Engineer: The target is a CBS domain-containing protein from Myxococcota.

Target sequence: MRRLEKTIREIGWTHAVPRLEVGDRVAEAFDAMSREVHDCVLVMRGAELAGIFTSRDFLNRVAALRADPAVVVLGDVMTPAPRTLRPRDPVAFAINWMAIEGFRNVPIVDDDGAVLGVLTVWDVMRHVEDIFDEIDATPRPTPPGGDTSSIISMVDLGGGS

Starting minibinder: GLSLDEMVRLHYENDVARAAEAKARLRRGIARRRRLLAEHGDELSEAERRRAESFIRRAQRLIPALEEELRQMRARFFPELQ

Here is the predicted structure of the unmutated complex.
Amino acid sequence: MRRLEKTIREIGWTHAVPRLEVGDRVAEAFDAMSREVHDCVLVMRGAELAGIFTSRDFLNRVAALRADPAVVVLGDVMTPAPRTLRPRDPVAFAINWMAIEGFRNVPIVDDDGAVLGVLTVWDVMRHVEDIFDEIDATPRPTPPGGDTSSIISMVDLGGGS
Amino acid sequence: GLSLDEMVRLHYENDVARAAEAKARLRRGIARRRRLLAEHGDELSEAERRRAESFIRRAQRLIPALEEELRQMRARFFPELQ
């Protein structure tokens, strides 16, 4: 029997993440992100999730290059084909991806693949007390790599690194 | 519309606000557990005591990590605010 772990459903996720199309411009994505203080937008091709455009994508692929947000197409600067999780999945899976891959945003989908929203690093931080208690109750492997500058990589401090 | 620099500044300000909330939660968690240990420590099991102490250590490490990430963003995009 699988050991009981805190699920994504139990901590919740951000439901009202803006949805845009692959052909929309970065300026439109930024406007949507700013209206409700979102770290990302979901990038759709019709009903299909094509990608995610994050604050990091904006900073690294647009702002740092001094590109014009009014002409840059989302499909060209988004993170394509993002990995996804479901409400029944353990939050630990998201934490691992955040720690190892540096992701701050994980799309949440239902069993049919339809997008429900996004679990953000800030959603995780809102439940840090419960998460730390679960970490101490459940042994976990140390994330690979030696980089400890990521905020989420510090969550697993139980002596693994 | 906002300029590129204004967009970056707004993004930074949003991260500052979110990190502040995360730090406040961590500090409240530290304070709660320090009170628990000080006022009820004799009533705690060894496991309960270790869990409270572990939370304090993790939270004390995470707070400066949050601050360091903000400092790095500030240094990269707003060197005049150092």

All structures and outcomes here come from computational prediction rather than measurement.

What happens to binding if we go with N14F and L26V together?

Analyst: Predicted binding is roughly unchanged. In the binder's first helix, Phe14 keeps the asparagine's contact with target Val37 and adds Ser34. Binder Leu26 rests against target Val128, whereas the shorter valine only grazes it and Met125. The two effects cannot be separated, and the starting design remains the reference.

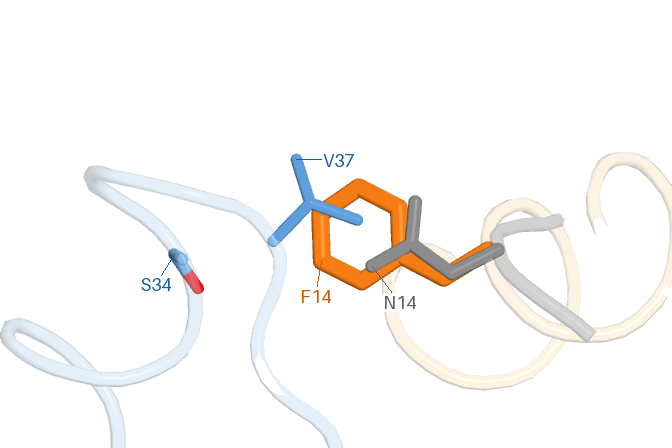
N14F beside target Ser34 and Val37, with the old side chain gray, the new one orange and target residues blue. In every panel, a dashed line is a polar contact in that particular model; some don't hold up in repeat predictions, and the text doesn't count them.

Engineer: Is it true that R51F would leave binding unaffected?

Analyst: No, binding is predicted to drop. Arg51, in the binder's second helix, lightly brushes target Asp133 and Asp136. The phenylalanine meets target Leu4 instead, and the binder shifts, its Phe55 and Leu62 losing target Phe132 and Ile151 respectively. Those losses may outweigh a new salt bridge from binder Glu69 to target Arg56. We keep Arg51.

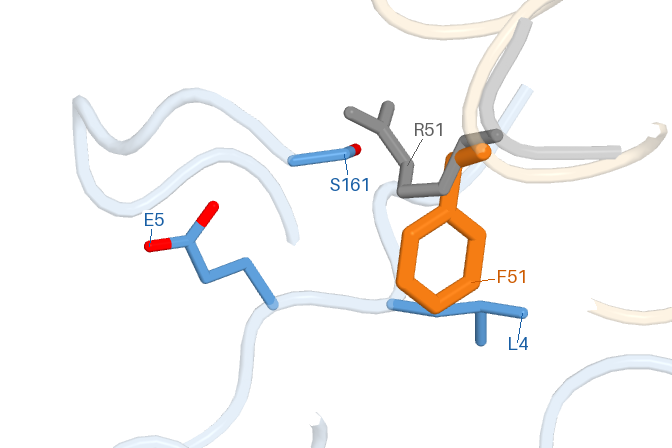
R51F with target Leu4 and Glu5, the old binder overlaid on the new pose.

Engineer: If L4Q were adopted, would it be worth keeping?

Analyst: Not especially; modelled binding barely changes. Binder Leu4 lies against target Phe58, Ala63, Arg66 and Pro69. Glutamine retains Phe58 and Pro69, adds Phe30 and hydrogen-bonds to the Ala67 backbone. That may offset nearby losses, including binder Asp5's salt bridge to target Arg66.

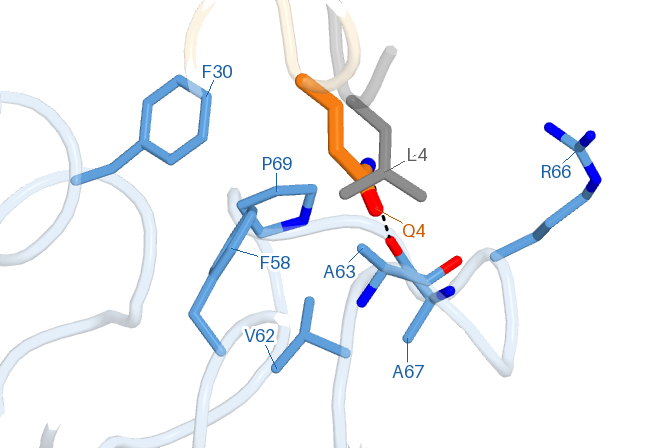
L4Q among target Phe30, Phe58, Ala63, Arg66, Ala67 and Pro69.

Engineer: What verdict would you give R51S?

Analyst: Neutral; predicted binding is flat. Serine, like arginine, only skims target Asp133 and Asp136. The positive charge seems dispensable, which suggests that R51F suffers from adding the aromatic ring.

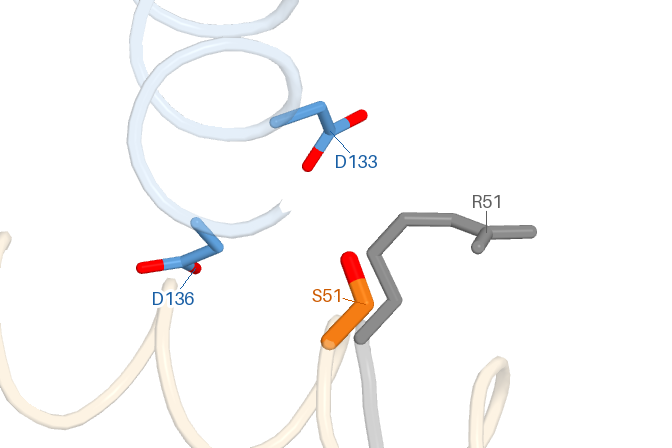
R51S near target Asp133 and Asp136.

Engineer: Can I order R58E without worrying about losing binding?

Analyst: Yes, binding is expected to hold steady. Binder Arg58 contacts target Phe132 and Ile135, pairs with Asp136 and hydrogen-bonds to the Val155 backbone. Glutamate trades all that for target Ile152. New packing by binder Leu62 and Leu66 around target Val155 may compensate. With no gain, the reference is still the starting design.

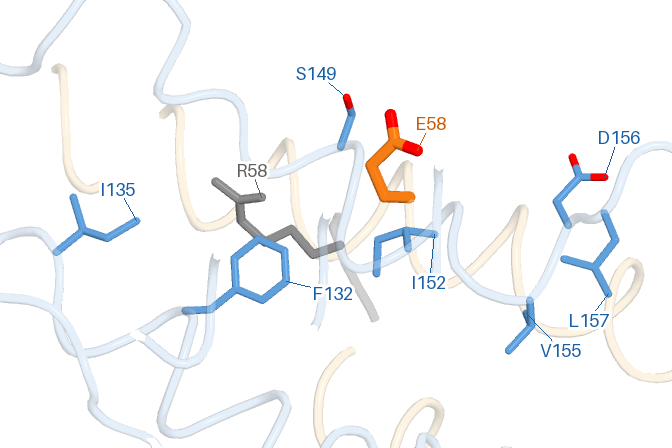
R58E with target Phe132, Ile135, Ile152 and Val155.

Engineer: What happens if we go with E69V?

Analyst: Predicted binding improves. Binder Glu69 forms a salt bridge with target Arg104, touches Ser150 and Ile151, and hydrogen-bonds to the latter's backbone. Valine instead nestles against the target loop at Val155, Asp156 and Leu157. A compact nonpolar group plausibly suits that stretch, offering hydrophobic surface without repelling the aspartate. This design becomes the reference.

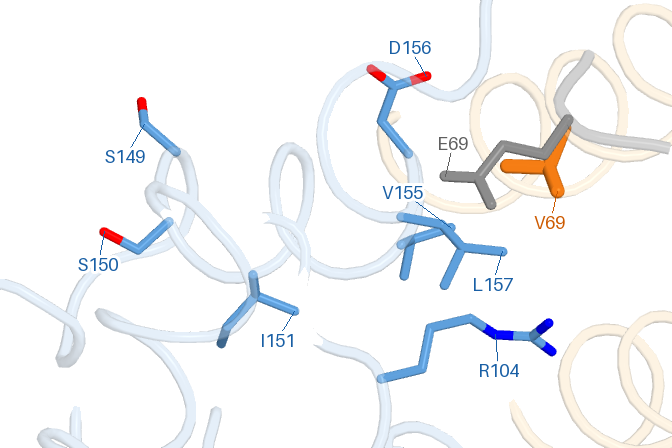
E69V with target Arg104, Ile151, Val155, Asp156 and Leu157.

Engineer: Is it true that Q72R would leave binding unaffected?

Analyst: Yes, essentially unaffected in the prediction. Binder Gln72 has no consistent partner, and arginine gains a salt bridge to target Asp156. Charge pairs often give little net benefit because water already solvates both partners well, which may apply here. We leave it out.

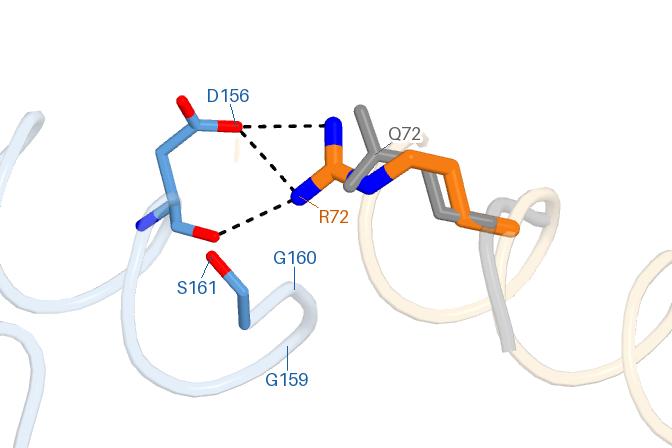
Q72R near target Asp156 and Gly159.

Engineer: Would L26R be worth keeping?

Analyst: No, predicted binding declines sharply. In the current reference, binder Leu26 sits at the edge of target Met125 and Val128. Arginine hydrogen-bonds to the Met125 backbone and pairs with target Glu129, but binder Arg32 and Arg33 lose their bridges to that glutamate, and binder Leu62 loses Met125. The long, charged side chain seems to disrupt a site that tolerates valine, at least alongside N14F.

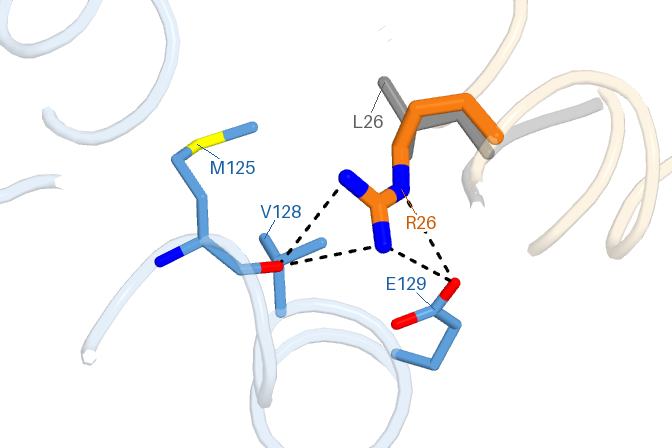
L26R beside target Met125, Val128 and Glu129.

Engineer: What is your verdict on R25Y?

Analyst: Unfavourable; computed binding goes down. Binder Arg25 lies against target Arg126 despite their like charges, while tyrosine contacts target Val128. Removing the repulsion looks helpful, so the contacts do not explain the decline. Arg25 stays.

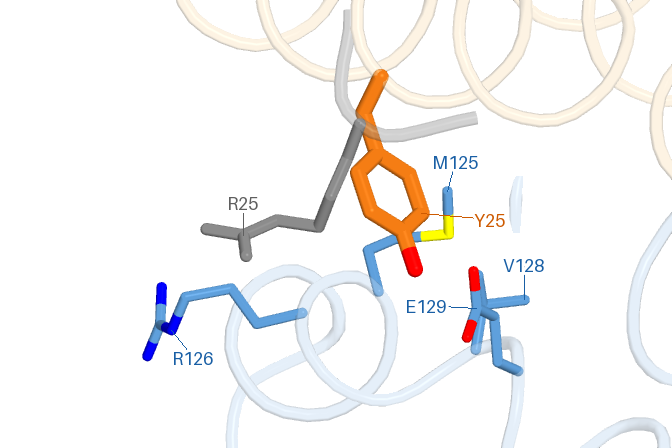
R25Y with target Arg126 and Val128.

Engineer: Can I order V8I with H11L without risking binding?

Analyst: Yes, binding is expected to improve. Binder Ile8 keeps valine's contact with target Leu59 and also reaches Ala63. Binder Leu11 gives up histidine's hydrogen bond to target Ser55 but still touches it, adding Phe30, Phe58 and Leu59, while binder Leu2 loses Phe30. Fuller coverage of this hydrophobic patch is the likely reason, though neither mutation can be credited alone. Both join E69V in the reference.

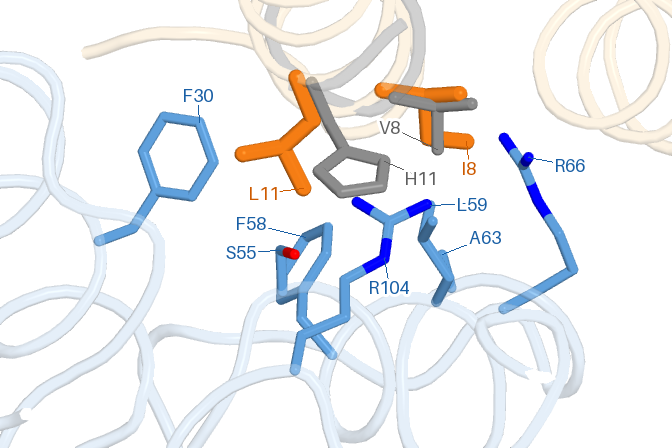
V8I and H11L among target Phe30, Ser55, Phe58, Leu59 and Ala63.

Engineer: What happens to binding with A65M?

Analyst: It is predicted to weaken. Binder Ala65 only just reaches target Ile152 and Val155. Methionine makes fuller contact with Ile152, and binder Arg25 picks up target Val128. Those gains do not account for a decline, though extra bulk here may be awkward. The reference stands.

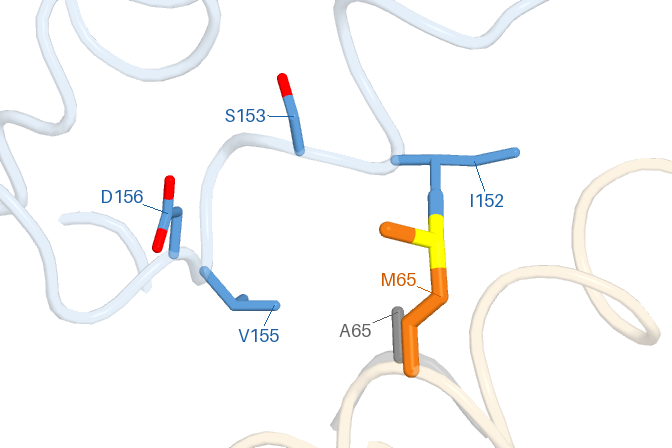
A65M near target Ile152 and Val155.

Engineer: Is it true that M7F plus L66K would leave binding unaffected?

Analyst: No, predicted binding falls steeply. In the reference, binder Met7 contacts target Phe30, Phe58 and Pro69, and binder Leu66 contacts target Trp122 and Val155. The mutated binder cannot be placed reliably, so its contacts are unknown. A rigid ring might crowd the first site, or lysine might bury a charge in the second, but either is conjecture. Neither is kept.

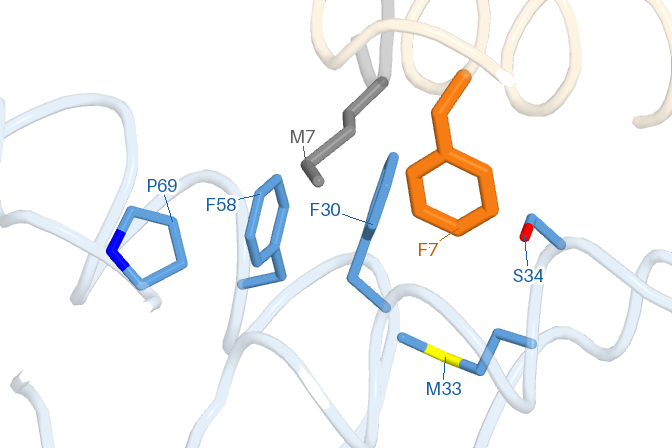
M7F with target Phe30, Phe58 and Pro69.

Engineer: If R61V and A65L were adopted, would they be worth keeping?

Analyst: No, modelled binding declines. Binder Val61 touches target Ile152 as the arginine does, and binder Leu65 turns alanine's glancing contact with target Val155 into a fuller one. The result echoes A65M and hints that position 65 prefers a small residue, although R61V could also be responsible.

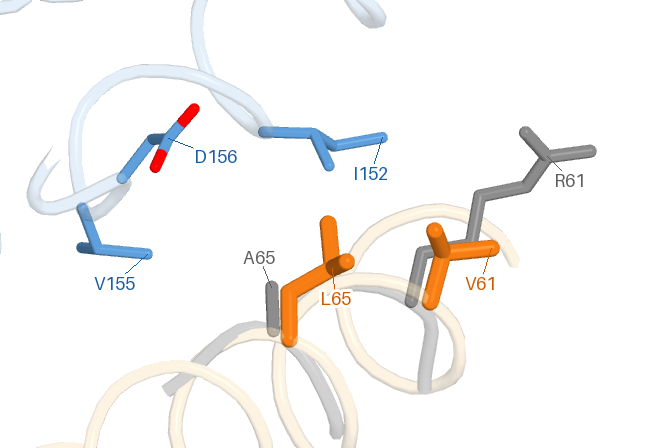
R61V and A65L beside target Ile152, Val155 and Asp156.

Engineer: What verdict would you give R74F?

Analyst: Favourable; predicted binding goes up. Binder Arg74 has no lasting contact with the target, whereas phenylalanine settles against target Leu59. Binder Met73 also gains target Ser55 and Arg56, though binder Leu62 and Leu66 lose target Phe132 and Trp122 respectively. Extending the nonpolar cluster around Leu59 probably outweighs those losses. R74F enters the reference.

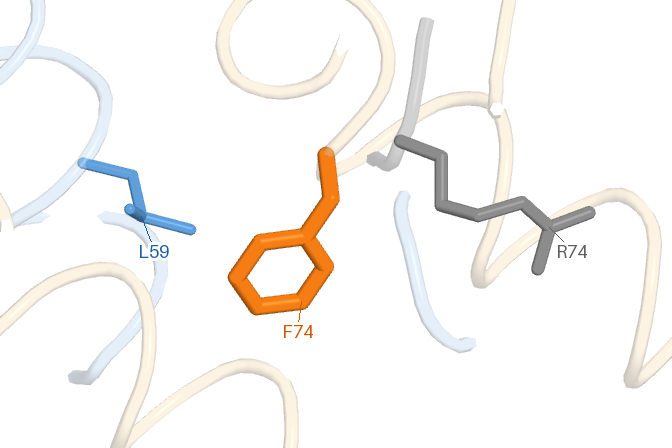
R74F with target Leu59, the old binder overlaid on the new pose.

Engineer: Can I order A19Y without worrying about losing binding?

Analyst: Yes, predicted binding holds steady. Binder Ala19 scarcely reaches target Trp122, while tyrosine leans on it and hydrogen-bonds to target Arg104. Elsewhere, binder Met73 and Arg76 gain contacts, but binder Val69 loses target Leu157, so the changes may cancel. It is not carried forward.

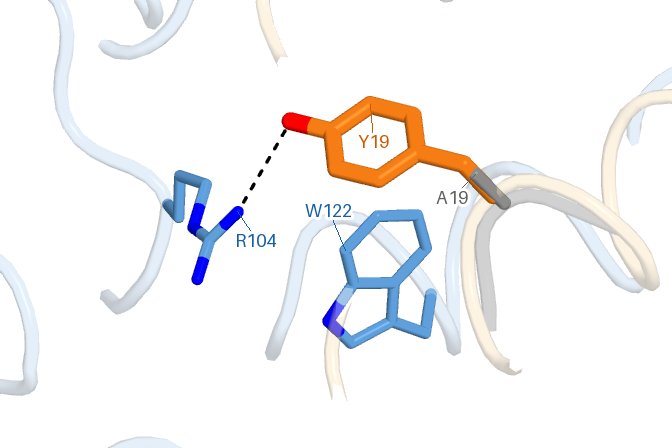
A19Y near target Arg104 and Trp122.

Engineer: What happens if we go with R18H?

Analyst: Very little; computed binding is about the same. Binder Arg18 contacts target Val37 and Trp122, hydrogen-bonds to the Val37 backbone and pairs with Asp39. Histidine keeps only Trp122. Binder Leu66 regains that tryptophan, while binder Arg61 and Val69 lose contacts. The arginine's polar bonds apparently add little overall, and the reference is unchanged.

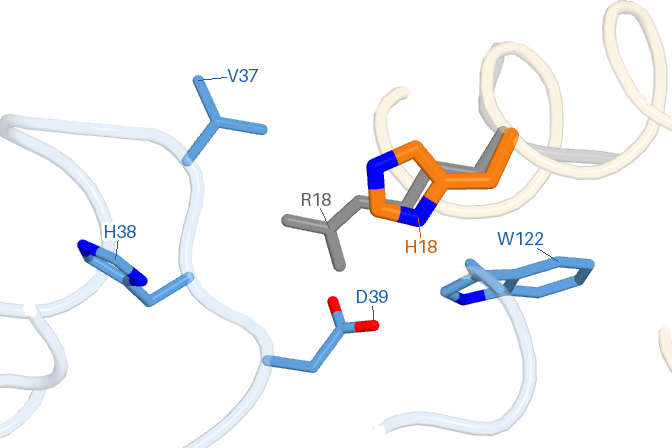
R18H with target Val37, His38, Asp39 and Trp122.

Engineer: Which design is best overall?

Analyst: The one carrying V8I, H11L, E69V and R74F. It is predicted to bind far better than the start, and its interface is modelled with confidence.

Final sequence: GLSLDEMIRLLYENDVARAAEAKARLRRGIARRRRLLAEHGDELSEAERRRAESFIRRAQRLIPALEEVLRQMFARFFPELQ

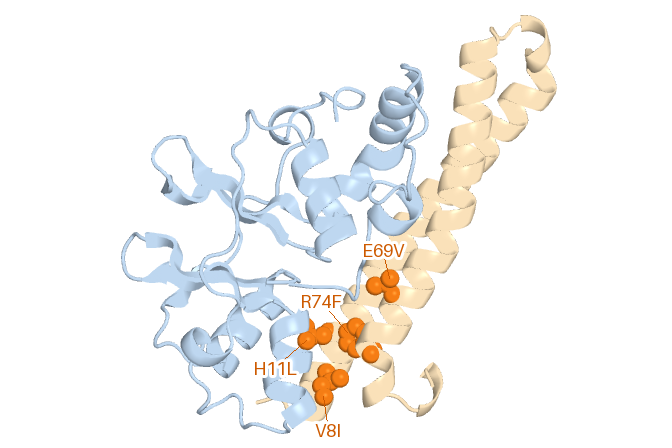
The final complex, with the target pale blue, the binder pale orange and the side chains of V8I, H11L, E69V and R74F as orange spheres.

Engineer: What does this target want from a binder?

Analyst: The predictions favour nonpolar packing in two places. One is the target patch of Phe30, Phe58, Leu59 and Ala63, covered by binder Met7, Ile8 and Leu11 from the first helix and Met73, Phe74 and Phe77 from the second. The other is the target loop from Val155 to Gly158, met by binder Leu62, Leu66 and Val69, where valine does better than glutamate.

Among the charged contacts, binder Arg32 and Arg33 pair with target Glu129 and look worth preserving, though the evidence is indirect. Other salt bridges seem less decisive: those at binder positions 18 and 58 can be lost, or one added at 72, with little predicted effect.

The predictions also favour keeping binder Ala65 small and Leu26 nonpolar. They argue against arginine at 26, tyrosine at 25, phenylalanine at 51, and M7F combined with L66K. Added contacts alone do not promise a gain, so weigh each against what it displaces elsewhere.